Scientist: The target is a bacterial protein with a thiamine-binding protein domain, and the binder is a 93-residue minibinder.

Target sequence: MNVEVQAILFPYDGSRTAAVIKEFESALEAAGVLCVVGNMAVSCYGEMDTVLSTINTAYQAIAVTDKLSISLVIANDMPQIGRKT

Starting binder: SKERIAQARNVIKEMIENIEEVSGSDGAFYLKVDALKLQQALQFGSPEVKEEVKELGEEGLKVIEEKMKSEDPEIRELAKIAKEQLEKVLAQN

Folding the sequences together gives this model.
């Protein structure tokens, strides 16, 4: 099934935030997962298994060098990218 | 620390914008995401970050409460959700 996942990234070293988000975005892009960087979060779109496995791999790679928490909110009723009321 | 405060300010601005720009279940989803962002700042932030985020949250609540008086029932509903989410986050800290 197709999902939107809001991946909220919180590096414990705040100065690392931009670099961590860019690394996460790059990993999703390399895997062909559509994503949009927002405020503290990356919106990820696609087939559920593909999106979640890509996020899992990206998080593990970042965790080698950075301490962080990640929160995922998964929606199966898809908001559109750039949607307005 | 300053980056954390700026992030929280942008999240509260985003919550207020989402009340007016996103409707129905989509709006509730984005408001919940915004609340989780604030919870991160309040949970892991320094005392200075927590204090400033609480002040920003209280200011945001005033704007949200004005939107609960909107003539648009969708805006009233989303404003109620935003208020509930923001009050919960502030009360936890």

What is the site like?

Colleague: Two binder helices lie against the target's strands and nearby loops, where hydrophobic Ile8, Phe10, Met40 and Val73 sit among polar residues. Nothing here has been made or assayed; structures and binding effects are all predictions.

Scientist: Categorise the first trial, binder Gln40→Lys: does it enhance affinity, reduce it or leave it alone?

Colleague: It enhances predicted affinity and becomes the baseline, the design we compare against. On helix 2, both side chains rest on target Phe10 and hydrogen-bond to Ser69 and Ser71, so local contacts don't explain the gain. Elsewhere, new contacts include a hydrogen bond from binder Gln7 to target Thr17.

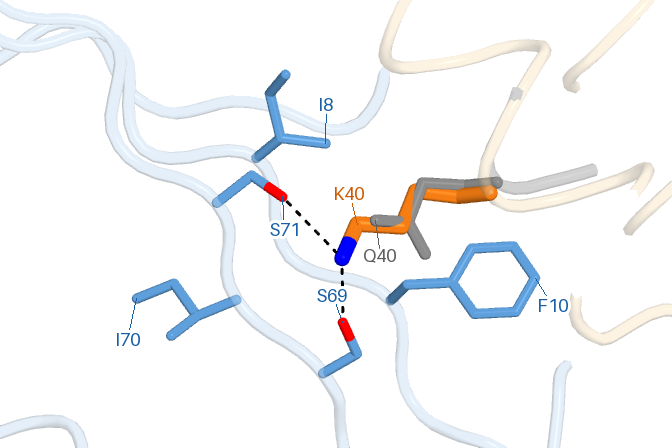
Gln40→Lys, with the old side chain gray, the new one orange, and target Ile8, Phe10, Ser69 and Ser71 blue. Each close-up shows one of several predicted models, with close polar atoms joined by dashes; the description keeps to bonds found in a majority of the models.

Scientist: Is binding preserved in the Asn10→Glu/Lys40→Gln variant?

Colleague: No, it's predicted to fall sharply. Position 10, on helix 1, only grazes target Asn39 either way. Glutamine keeps the serine bonds, but binder Glu3 and Gln7 lose target Ser15 and Thr17. Undoing the previous mutation probably explains part of the drop.

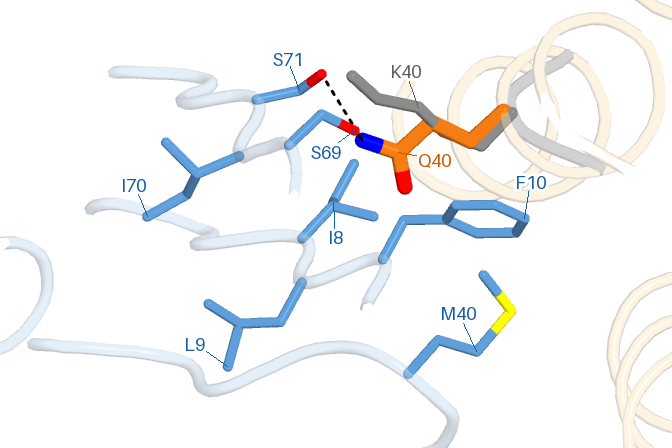
Lys40→Gln beside target Ile8, Phe10, Ser69 and Ser71.

Scientist: What does Gln7→Val/Glu14→Thr/Glu17→Lys, all in helix 1, do to binding?

Colleague: It greatly weakens predicted binding, leaving no reliable bound arrangement. Valine cannot replace Gln7's hydrogen bond to target Thr17. The glutamates had little contact, but replacing them shifts the binder's charge, so the cause is unresolved.

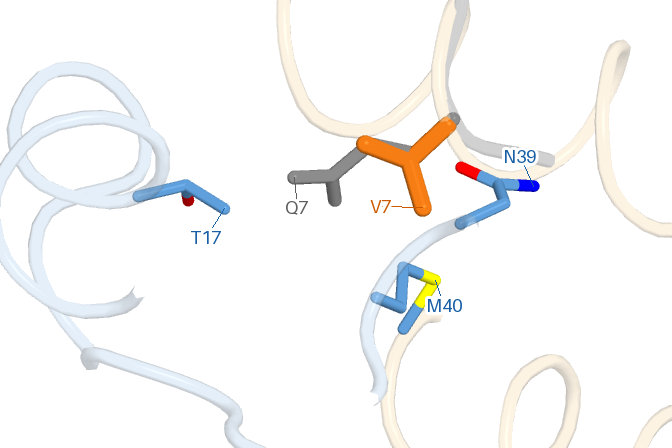
Gln7→Val laid onto the earlier design's pose, near target Thr17, Asn39 and Met40.

Scientist: How would you categorise Glu14→Ser/Tyr30→Asp?

Colleague: Strongly affinity-reducing in the prediction, with the binder's placement uncertain. Tyr30, on helix 2, hydrogen-bonded to target Glu4 and lay against Pro79. Aspartate is shorter and might repel Glu4, though its effect isn't separated from the serine's.

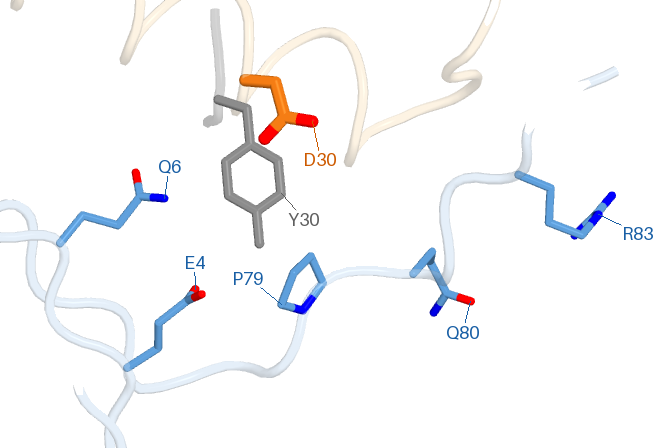
Tyr30→Asp with target Glu4, Gln6, Pro79 and Gln80.

Scientist: Does the Gln7→Phe/Lys37→Asn variant preserve binding?

Colleague: No, expected binding is much reduced, and no dependable complex emerges. Lys37, on helix 2, stretched across target Ile8 and Met40 to bond with the Asn39 backbone. Asparagine probably lacks that reach, while phenylalanine gives up Gln7's polar tip.

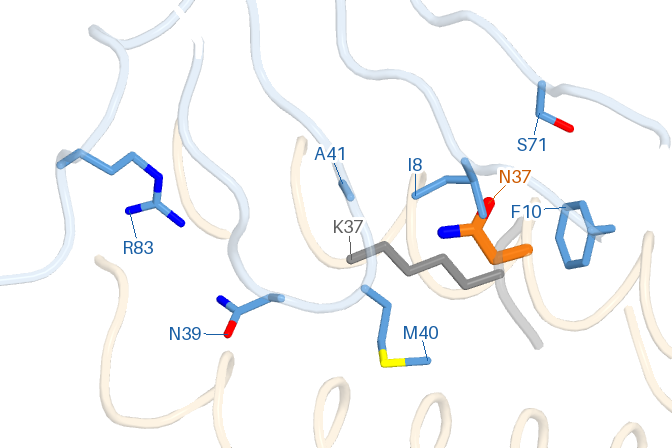
Lys37→Asn near target Ile8, Asn39 and Met40.

Scientist: What happens to binding with Asp26→Ser/Ala41→Met?

Colleague: It's predicted to strengthen, and both helix 2 mutations join the baseline. Ser26 keeps contact with target Pro79, adds a bond to its backbone and meets Gly82; it also removes a negative charge near target Asp77. Met41 settles against target Phe10 and Met40, where alanine scarcely reached Phe10. Either change could be responsible.

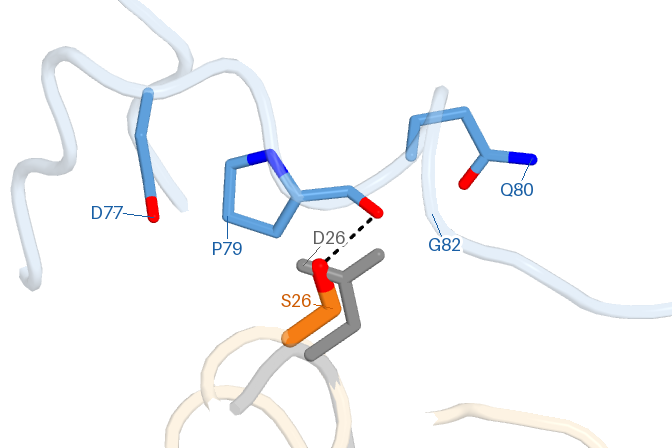
Asp26→Ser beside target Asp77, Pro79 and Gly82.

Scientist: Which category fits Arg4→Phe/Ser26→Ile/Lys37→Leu?

Colleague: Heavily affinity-reducing, as modelled, with no trustworthy placement. The original side chains bonded to the target backbone at Pro11, Pro79 and Asn39, respectively. Their hydrophobic replacements cannot, which plausibly explains the loss.

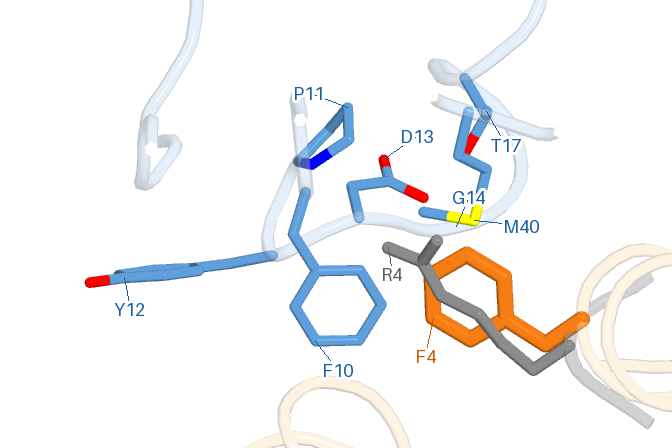
Arg4→Phe near target Phe10, Pro11 and Thr17.

Scientist: Is binding preserved with Arg4→His/Asn10→Arg/Val22→Tyr?

Colleague: Preserved and improved in the prediction, making this the baseline. On helix 1, His4 retains target Phe10 and Pro11, trading a bond to Thr17 for contact with Tyr12 and Gly14. The longer Arg10 hydrogen-bonds to target Asn39. In the binder's loop, Tyr22 keeps target Arg83, adds Gly82 and bonds to Gln80. All three gain contacts, so none takes sole credit.

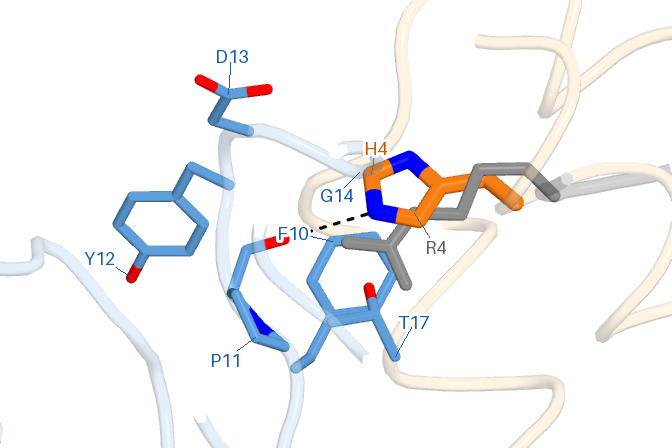
Arg4→His with target Phe10, Pro11, Tyr12 and Gly14.

Scientist: What does Arg10→Tyr/Tyr22→Val do?

Colleague: It weakens computed binding. Tyr10 still touches target Asn39 and Val22 still touches target Arg83, but the hydrogen bonds to Asn39 and Gln80 disappear. Packing alone seems a poorer match for these polar partners.

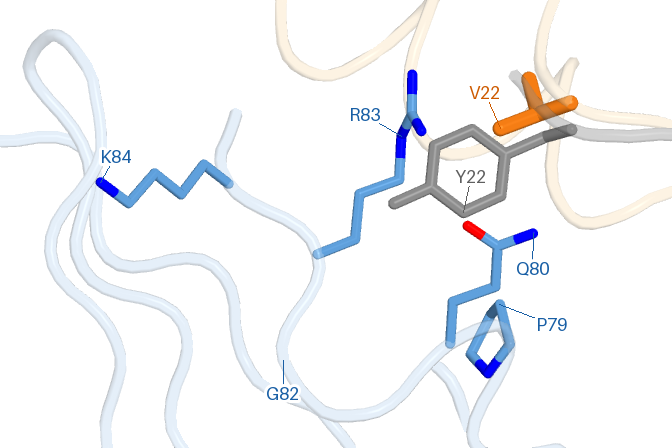
Tyr22→Val beside target Gln80, Gly82 and Arg83.

Scientist: Categorise Arg10→Lys/Ser25→Glu/Tyr30→Val.

Colleague: Strongly affinity-reducing, by prediction. Lys10 loses the bond to target Asn39, and Glu25, on helix 2, brings negative charge close to target Asp77. Small Val30 gives up tyrosine's packing and its bonds to target Glu4 and Gln80. Each could contribute.

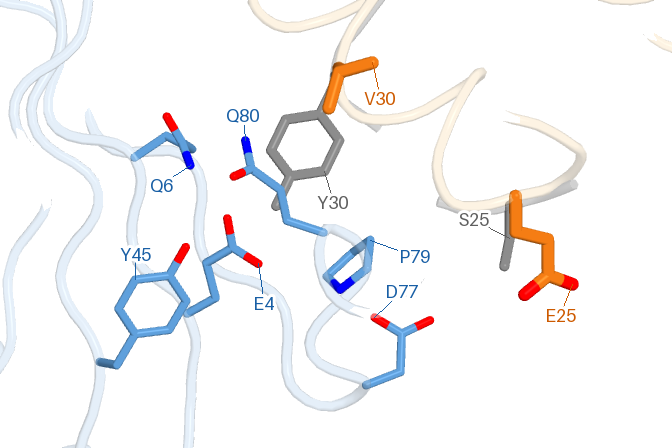
Tyr30→Val/Ser25→Glu near target Glu4, Asp77, Pro79 and Gln80.

Scientist: Is binding preserved in Glu3→Tyr/Gly45→Leu?

Colleague: No, it's predicted to be reduced. Tyr3, early in helix 1, meets target Gly14 and Ser15 as glutamate did, and loop residue Leu45 finds no stable partner. Binder His4 loses target Pro11 and Tyr12, suggesting an indirect disturbance.

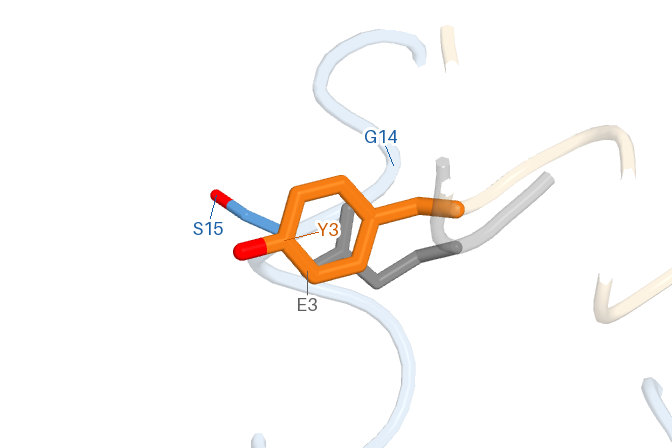
Glu3→Tyr beside target Gly14 and Ser15.

Scientist: What does Phe29→Ser do to binding?

Colleague: It weakens modelled binding severely. From helix 2, the ring covered target Gln6, Val73, Ala75 and Pro79; serine makes no lasting contact. As a lone mutation, this is good evidence that the largely nonpolar patch needs covering.

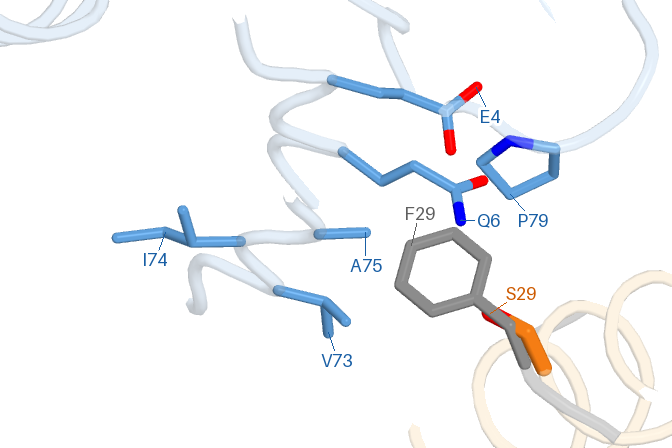
Phe29→Ser with target Gln6, Val73, Ala75 and Pro79.

Scientist: How do you classify Gln7→Arg/Lys37→Arg/Lys40→Arg?

Colleague: Predicted to be strongly affinity-reducing, with no credible docking. All three original residues touched target Met40. Arginine preserves the lysines' charge, but three broad guanidinium groups may crowd that area.

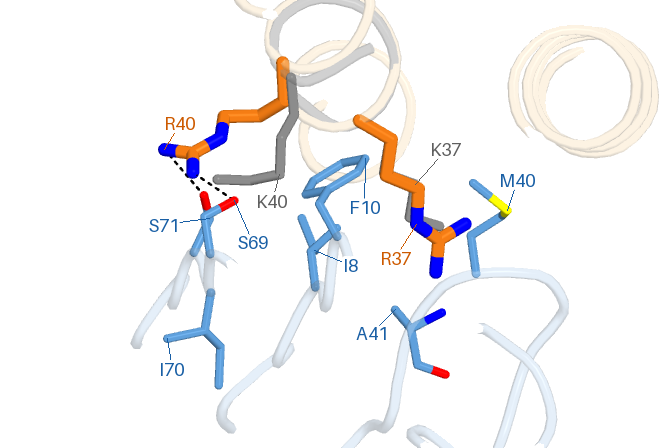
Lys40→Arg/Lys37→Arg near target Ile8, Phe10, Met40 and Ser71.

Scientist: Does Tyr22→Ile/Tyr30→Arg/Met41→Ile preserve binding?

Colleague: No, expected binding drops steeply. Arg30 forms a salt bridge with target Glu4 and bonds to Tyr45, while Ile41 keeps methionine's partners. Yet both tyrosines' bonds to target Gln80 vanish, along with much of their packing. The new charge pair apparently cannot compensate.

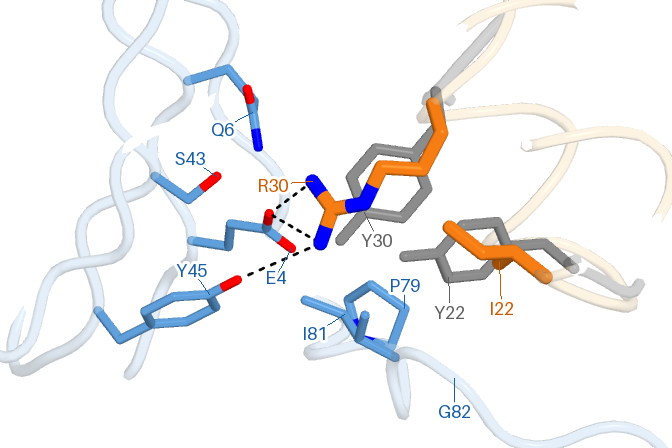
Tyr30→Arg/Tyr22→Ile with target Glu4, Tyr45, Pro79 and Gly82.

Scientist: What is the effect of His4→Glu/Ser23→Pro/Lys40→Gln?

Colleague: It weakens predicted binding. Binder Glu4 merely brushes target Gly14, losing histidine's other contacts. Gln40 keeps the serine bonds but leaves target Ile8 and Met40. Those losses seem to outweigh loop residue Pro23's closer fit against target Gly82 and Lys84.

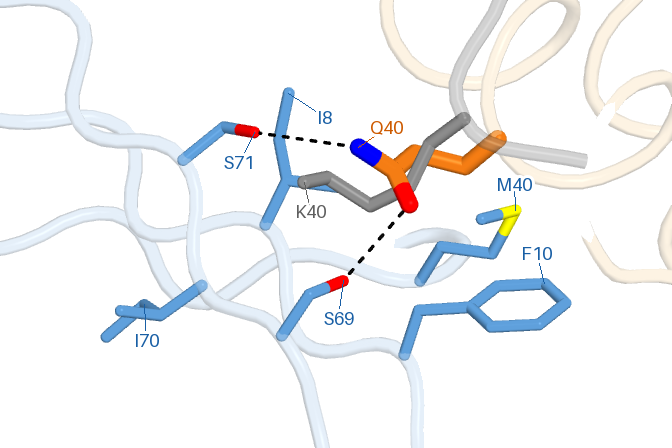
Lys40→Gln near target Ile8, Phe10, Met40, Ser69 and Ser71.

Scientist: Categorise Glu14→Tyr.

Colleague: Affinity-reducing, as computed. Tyrosine exchanges a hydrogen bond to target Asn39 for packing against Asn39, Lys84 and Thr85. New polar contacts appear nearby, but binder Glu21 loses its salt bridge to target Arg83 and its backbone bond to Lys84, apparently an unfavorable trade.

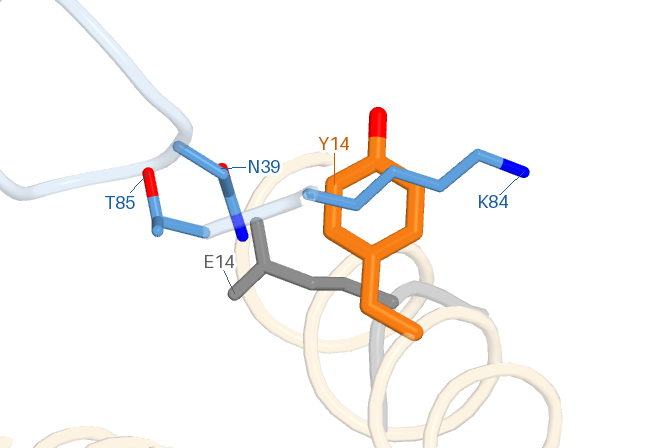
Glu14→Tyr beside target Asn39, Lys84 and Thr85.

Scientist: Which design comes out best overall?

Colleague: The one carrying Arg4→His/Asn10→Arg/Val22→Tyr/Asp26→Ser/Gln40→Lys/Ala41→Met. It has a confidently modelled interface and is predicted to bind far better than the start.

Its sequence: SKEHIAQARRVIKEMIENIEEYSGSSGAFYLKVDALKLQKMLQFGSPEVKEEVKELGEEGLKVIEEKMKSEDPEIRELAKIAKEQLEKVLAQN

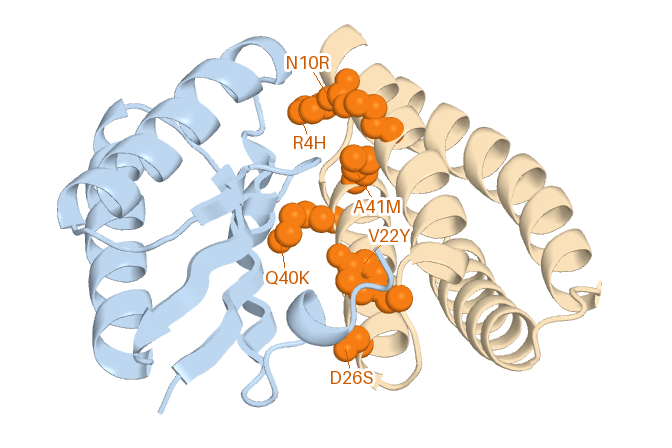
The whole final complex, target pale blue and binder pale orange, with side chains that differ from the start as orange spheres.

Scientist: So what does this target want from a binder?

Colleague: The predictions favor nonpolar coverage from helix 2: Phe29 over target Val73 and Ala75, Val33 against target Ile8, and Met41 and Phe44 around target Phe10. Lysines at binder positions 37 and 40 combine long packing stems with hydrogen-bonding tips.

Around that core, they favor tyrosines at 22 and 30 bonding to target Gln80, a small polar residue at 26, histidine at 4, and Arg10 and Glu14 bonding to target Asn39. Single mutations support Glu14, Phe29 and Lys40; the rest is inferred from grouped changes or contacts alone.

They argue against shrinking the rings at 29 and 30, placing acids near target Asp77, crowding target Met40 with arginines, and trading hydrogen bonds for hydrophobic bulk.